Designing a minibinder against a YCII-related domain-containing protein

The target is a YCII-related domain-containing protein: MTSEEHIEGLEGWFQPWNEHDLAARPLLKIGGTYTIYTGRLTEGEVATLGRLLLGLPGARPGSMGFFSDSSGDPCLEASFEPSGITIEGQASSEQWTAWDIAFRTAVEKAKLPRFPA

The starting binder is: SRRELFRKARKIVNKQIKKVAKEYGLSEDEAVIIAAMFPVKLIKQGGVDLEGLKDEAREFVKNYVASQ

Predicted structure:
């Protein structure tokens, strides 16, 4: 019982779809999921999660896209999925780090449930 | 496949929600939030029925507006 309590911090919350994507240069290839059991979120929690996503670094008005590449397209895009919150695209290390930290901080402040709690 | 069905439904719903939200005078940010809430509703229902999906999305926006 409780051996999970010895796995402090759950540093593996973000699950990259491809283990080598975050090693790519000069831009990181981002593709992965912050696991969260979206099926158990209340409507209020989903709305809260949506609002905090809209406030993250590089947020583009009226979209779940973040930052802009040289073509004017979003560098990163987020989506609600059954598996959690997905984030996909290409970004500099600075952009990705800022976004990831801000997202984790915002979710912690909102006390939203994470996998598997 | 199930994944293809869910992706197709999401495209239809997102387009419909943006359209209907505009009809109700909602902001683009509000439309994005509503569009994020709808897939979670489908997940909780345990499935997707493409027939009537546009009408369902329209009712979802209408109910959102009414609850403000």
């Amino acid at each position: 019982m409780t051996s999970e309590e010895h796995i402090e911090g759950l540093e593996g919350w973000f699950q990259p779809w491809n283990e080598h994507d975050l090693a790519a240069r000069p831009l990181l290839k981002i593709g992965g999921t912050y696991t969260i059991y979206t099926g158990r979120l209340t409507e209020g929690e989903v709305a809260t999660l949506g609002r905090l996503l809209l406030g993250l670094p590089g947020a583009r008005p009226g979209s779940m896209g973040f930052f802009s590449d040289s073509s004017g397209d979003p560098c990163l895009e987020a989506s609600f999925e059954p598996s959690g919150i997905t984030i996909e695209g290409q970004a500099s290390s600075e952009q990705w780090t800022a976004w990831d930290i801000a997202f984790r901080t915002a979710v912690e402040k909102a006390k939203l449930p994470r996998f598997p709690a | 496949s199930r994944r293809e069905l869910f992706r197709k439904a999401r495209k239809i719903v997102n387009k419909q929600i943006k359209k209907v939200a505009k009809e109700y005078g909602l902001s683009e940010d509000e439309a994005v939030i509503i569009a994020a809430m709808f897939p979670v509703k489908l997940i909780k229902q345990g499935g997707v029925d493409l027939e009537g999906l546009k009408d369902e999305a329209r009712e979802f926006v209408k109910n959102y507006v009414a609850s403000q």

Every structure and every verdict on binding here comes from computation, not from experiment.

What happens when the binder's second helix takes two replacements, isoleucine 33 to asparagine and lysine 44 to leucine? Predicted affinity decreases, and the starting sequence remains the working design. Neither version can be placed reliably on the target, so contacts cannot explain the loss or divide it between the replacements.

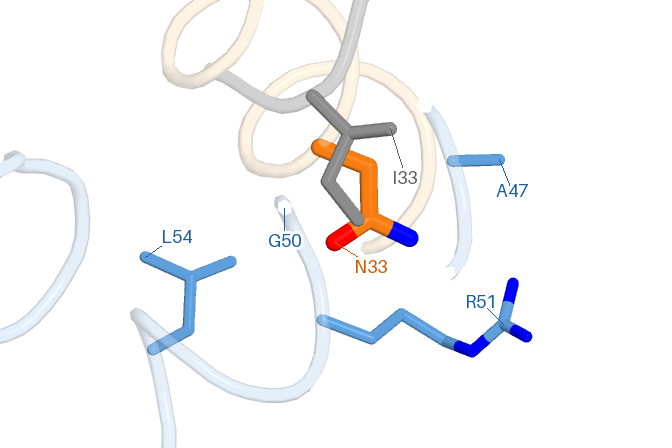
Isoleucine 33 to asparagine, with the old side chain in gray, the new one in orange, and target Ala47, Gly50, Arg51 and Leu54 in blue. Only one of the repeated predictions is pictured each time, with dashes for its possible hydrogen bonds; the description keeps to bonds found in a majority of the models.

How does isoleucine 33 to histidine fare on its own? It scores below the working design and is dropped. The binding geometry remains uncertain, but one inference is that a polar ring suits this position less well than a branched hydrocarbon.

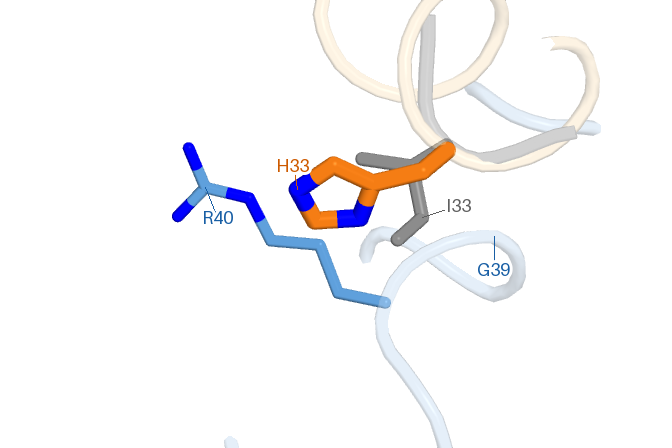
Isoleucine 33 to histidine, with the old binder laid onto the new pose and target Gly39 and Arg40 drawn.

Does changing aspartate 29 to asparagine, earlier in the same helix, make a difference? Predicted affinity is about the same, and the aspartate stays. The replacement removes a negative charge while preserving shape, and the binder still has no dependable position on the target.

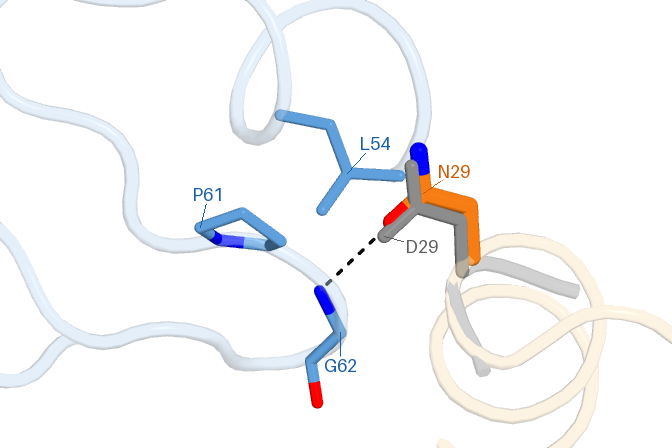
Aspartate 29 to asparagine, shown with target Leu54, Pro61 and Gly62.

What about valine 40 to isoleucine, which adds one carbon to a side chain of the second helix? It scores about level with the working design and is not kept. The model does now settle on an arrangement, with binder Ile40 against target Thr38, Val46 and Phe80. That largely nonpolar patch suits isoleucine chemically, yet the fit brings no clear gain.

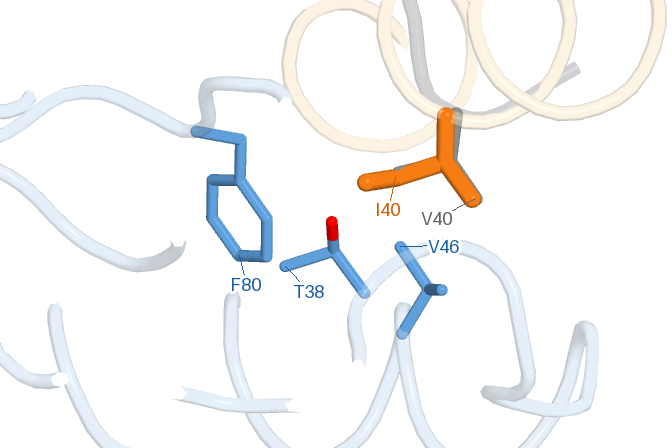
Valine 40 to isoleucine, shown with target Thr38, Val46 and Phe80.

And if the replacement is valine 40 to arginine? The modelled interaction is again essentially unchanged in strength, so valine remains. Binder Arg40 lies against target Ser79 and Glu81 and forms a salt bridge with Glu88. Very different side chains can thus find plausible partners without improving the design as a whole.

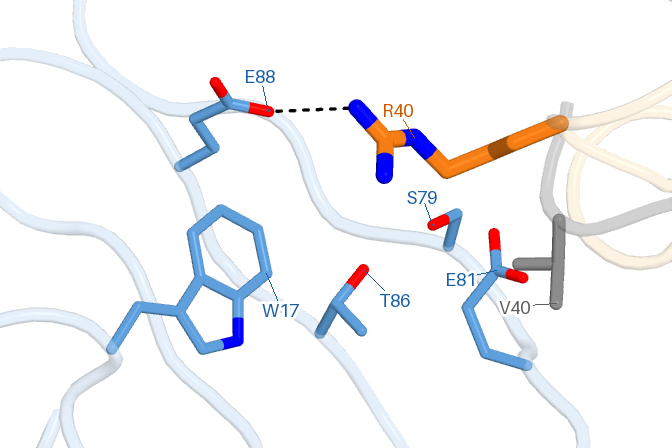
Valine 40 to arginine, with the old binder laid onto the new pose and target Trp17, Ser79, Glu81, Thr86 and Glu88 drawn.

What comes of pairing aspartate 29 to tryptophan with methionine 37 to arginine? This step is computed to be unfavorable and is discarded. It puts a bulky ring and a new positive charge on the second helix, but without a trustworthy complex, the cause stays open.

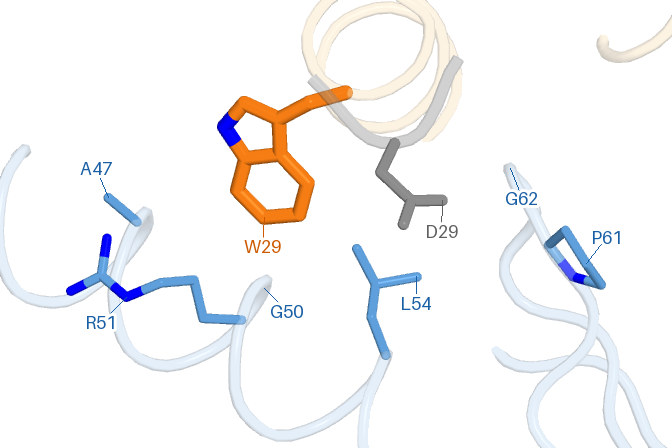
Aspartate 29 to tryptophan, shown with target Ala47, Gly50, Arg51, Leu54, Pro61 and Gly62.

How does the binder respond to aspartate 29 to proline together with lysine 44 to glutamate? The pair underperforms in silico, and neither is retained. Proline constrains the backbone and glutamate reverses a charge. Either could matter, but the placement is too uncertain to tell.

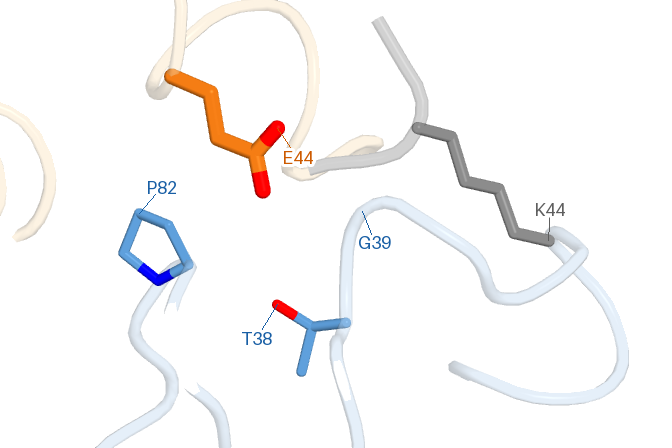
Lysine 44 to glutamate, with the old binder laid onto the new pose and target Thr38, Gly39 and Pro82 drawn.

What does valine 32 to methionine do in the second helix? Predicted affinity increases, and this becomes the working design. The binder now has a well-defined position, with its Met32 nestled against target Leu54, Gly62, Ser63 and Met64. The longer, flexible side chain probably reaches between the target's helix and loop in a way that valine cannot.

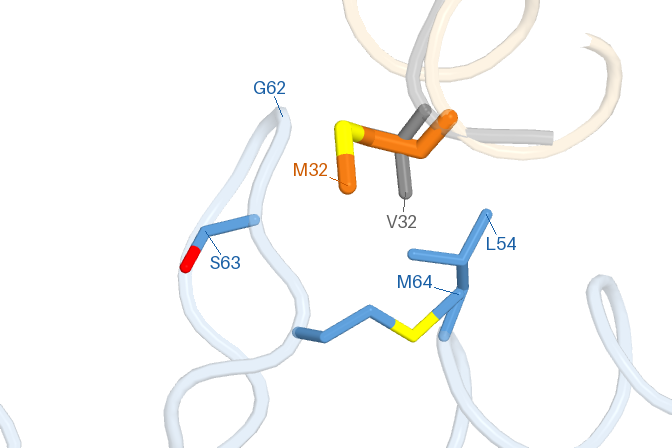
Valine 32 to methionine, shown with target Leu54, Gly62, Ser63 and Met64.

What if the first helix takes phenylalanine 6 to isoleucine and arginine 10 to glutamate? The modelled interaction gets much weaker, and both are rejected. In the working design, binder Phe6 rests against target Glu81 and Pro82, while binder Arg10 hydrogen-bonds to the backbone of target Phe80. Afterward, no reliable arrangement remains. Aromatic rings often stack well on proline, so losing the ring may be costly, though this step isolates neither replacement.

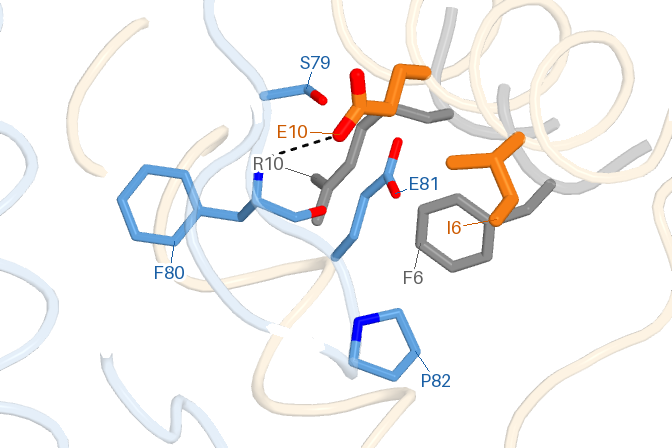
Arginine 10 to glutamate and phenylalanine 6 to isoleucine, shown with target Ser79, Phe80, Glu81 and Pro82.

How does methionine 37 to arginine fare alone, with Met32 now in the binder? It scores far below the working design, so methionine stays. Binder Met37 lies against Glu43 and Ala47 of the target's helix, and with arginine the complex loses its definition. A nearby glutamate might seem to invite a positive charge, but the spot appears to prefer nonpolar packing.

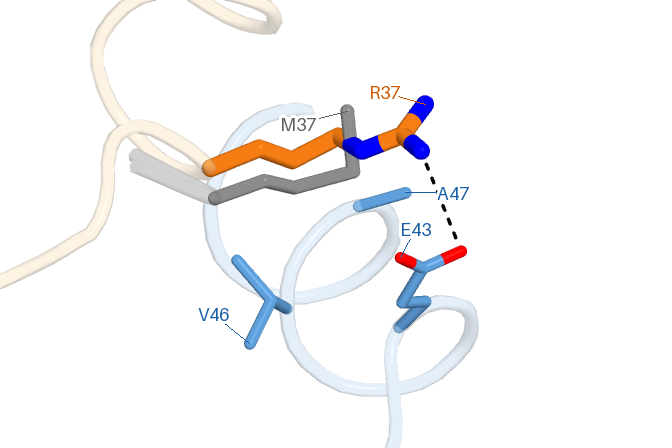
Methionine 37 to arginine, shown with target Glu43, Val46 and Ala47.

What is the effect of isoleucine 33 to methionine, one hydrophobic residue for another? Predicted affinity decreases sharply, and the replacement is dropped. Binder Ile33 fits against target Ala47, Gly50, Arg51 and Leu54, whereas the methionine version cannot be positioned with confidence. Alanine and glycine leave a shallow surface on a helix, and isoleucine's branched shape may match it. Together with the earlier replacements here, this suggests that being hydrophobic is not enough.

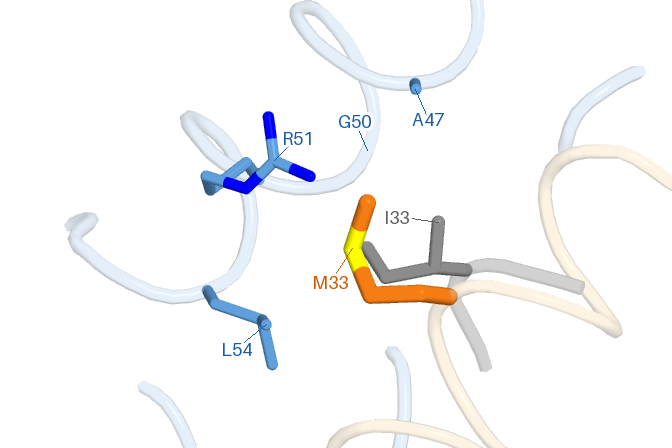
Isoleucine 33 to methionine, shown with target Ala47, Gly50, Arg51 and Leu54.

Where does lysine 44 to tyrosine lead? It is computed to be unfavorable, and lysine is retained. Binder Lys44 touches target Pro82, but the tyrosine version has no dependable placement. A ring near a proline is evidently no guarantee of a gain, and the slender, flexible lysine may be easier to accommodate.

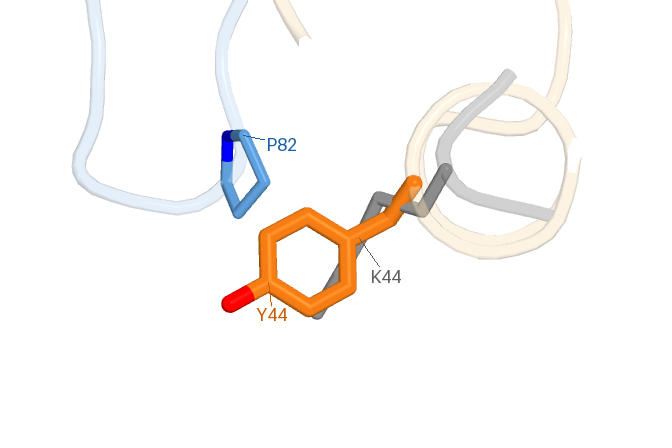
Lysine 44 to tyrosine, shown with target Pro82.

What follows from arginine 10 to aspartate, a charge reversal in the first helix? The modelled interaction gets stronger, and the replacement joins the working design. The arginine's hydrogen bond to the backbone of target Phe80 gives way to one from binder Asp10 to target Ser79. Elsewhere, binder Arg3 gains a salt bridge with target Glu81, and binder Val40 leaves target Pro82 for Val46 and Phe80. The benefit may lie partly in this wider reseating. It also suggests that negative charge at position 10 does not by itself explain the earlier loss with glutamate.

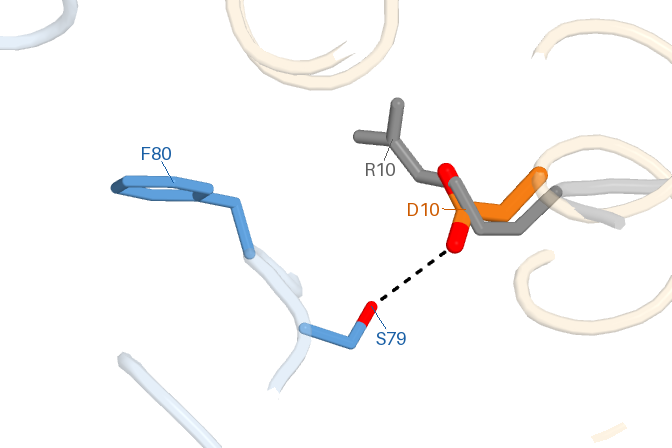
Arginine 10 to aspartate, shown with target Ser79 and Phe80.

How about glutamine 16 to glutamate in the first helix, combined with proline 39 to methionine in the second? The pair outperforms the working design in silico by a wide margin, and both are carried forward. Their own contacts do not explain it: before and after, position 16 has no lasting contact with the target and position 39 only grazes target Phe80.

The contacts shift elsewhere. Binder Arg2 now meets target Pro82 and binder Ile43 meets target Phe80, while target Glu81 loses its salt bridge with binder Arg3 and its contact with binder Phe6. Removing a proline may let the second helix form more regularly, but neither replacement is tested alone, so neither can take the credit.

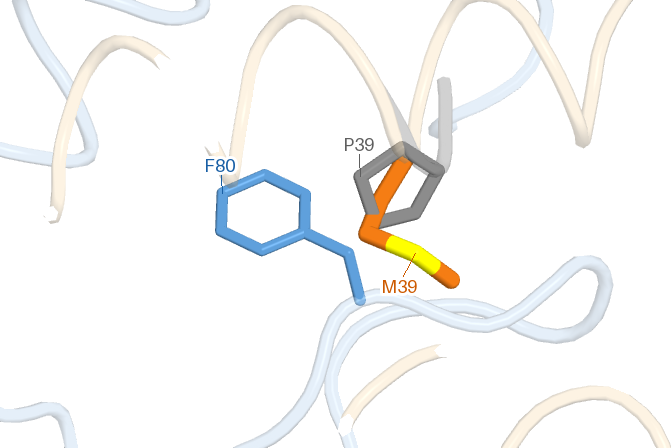
Proline 39 to methionine, shown with target Phe80.

What happens with aspartate 29 to threonine plus methionine 39 to tryptophan? Predicted affinity decreases steeply, and the working design stands. Binder Asp29 lies against target Leu54 and hydrogen-bonds to the backbone of target Gly62, while binder Met39 just brushes target Phe80. The new version has no reliable binding geometry. Threonine may fail to keep the hydrogen bond, tryptophan may be too bulky, or both.

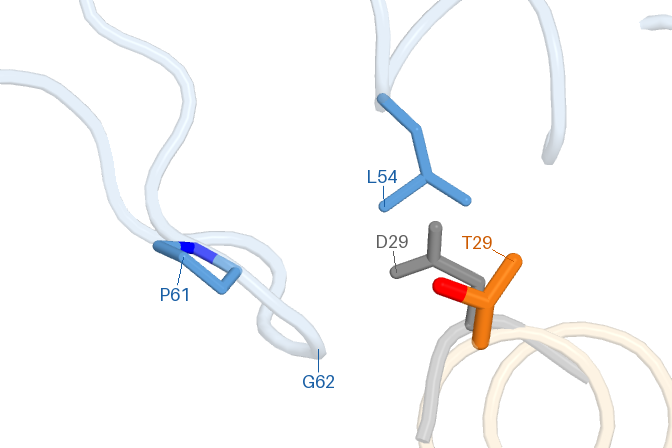
Aspartate 29 to threonine, shown with target Leu54, Pro61 and Gly62.

How do arginine 7 to histidine and valine 40 to methionine fare together? They score far below the working design and are not adopted. Binder Arg7, in the first helix, forms salt bridges with target Glu81 and Glu88, whereas histidine makes only a hydrogen bond to Glu81. Binder Met40 keeps valine's contacts with target Leu41, Val46 and Phe80 and adds Thr38, and binder Arg3 regains its salt bridge with target Glu81. The shorter, mostly neutral histidine is a plausible cause of the loss, although crowding by methionine cannot be excluded.

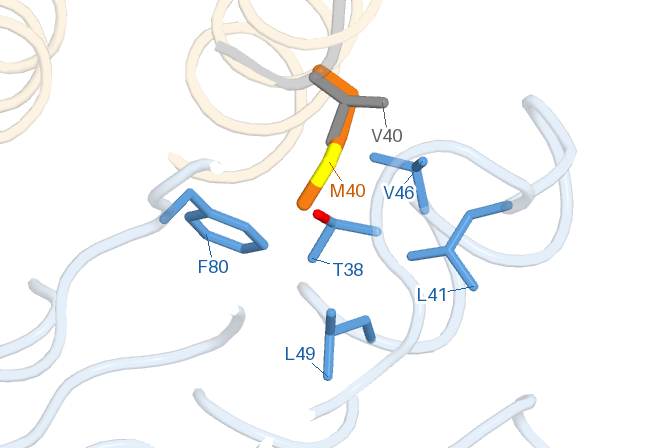
Valine 40 to methionine, shown with target Thr38, Leu41, Val46, Leu49 and Phe80.

The best design overall carries valine 32 to methionine, arginine 10 to aspartate, glutamine 16 to glutamate and proline 39 to methionine. It scores far above the start, and its interface is predicted with confidence.

Its sequence is: SRRELFRKADKIVNKEIKKVAKEYGLSEDEAMIIAAMFMVKLIKQGGVDLEGLKDEAREFVKNYVASQ

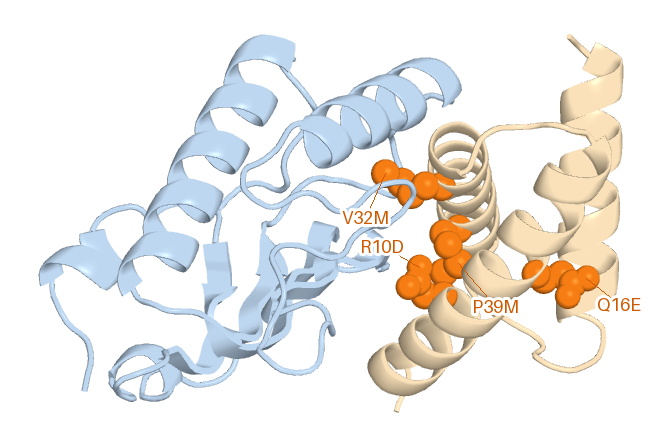
The whole final complex, with the target in pale blue, the binder in pale orange, and the side chains that differ from the start as orange spheres.

Against this target, the predictions favor a binder whose second helix presents a mostly nonpolar face. Methionine at 32 reaches target Leu54 and the loop from Gly62 to Met64. Isoleucine at 33 fits target Ala47, Gly50 and Leu54, and methionine at 37 covers target Glu43, Val46 and Ala47. Binder Ala36, Val40 and Ile43 gather around target Phe80. Polar residues flank this face, with binder Lys18 and Asp29 hydrogen-bonding to the backbone of target Gly62, and binder Lys44 to that of target Leu41.

On the first helix, the predictions favor aspartate over arginine at 10, and appear to favor keeping phenylalanine at 6 against target Pro82 and arginine at 7 beside target Glu81 and Glu88. Binder Glu16 and Met39 are favored as a pair despite making little direct contact. The clearest things to avoid are histidine or methionine at 33, arginine at 37 and tyrosine at 44, each of which lowers predicted affinity on its own.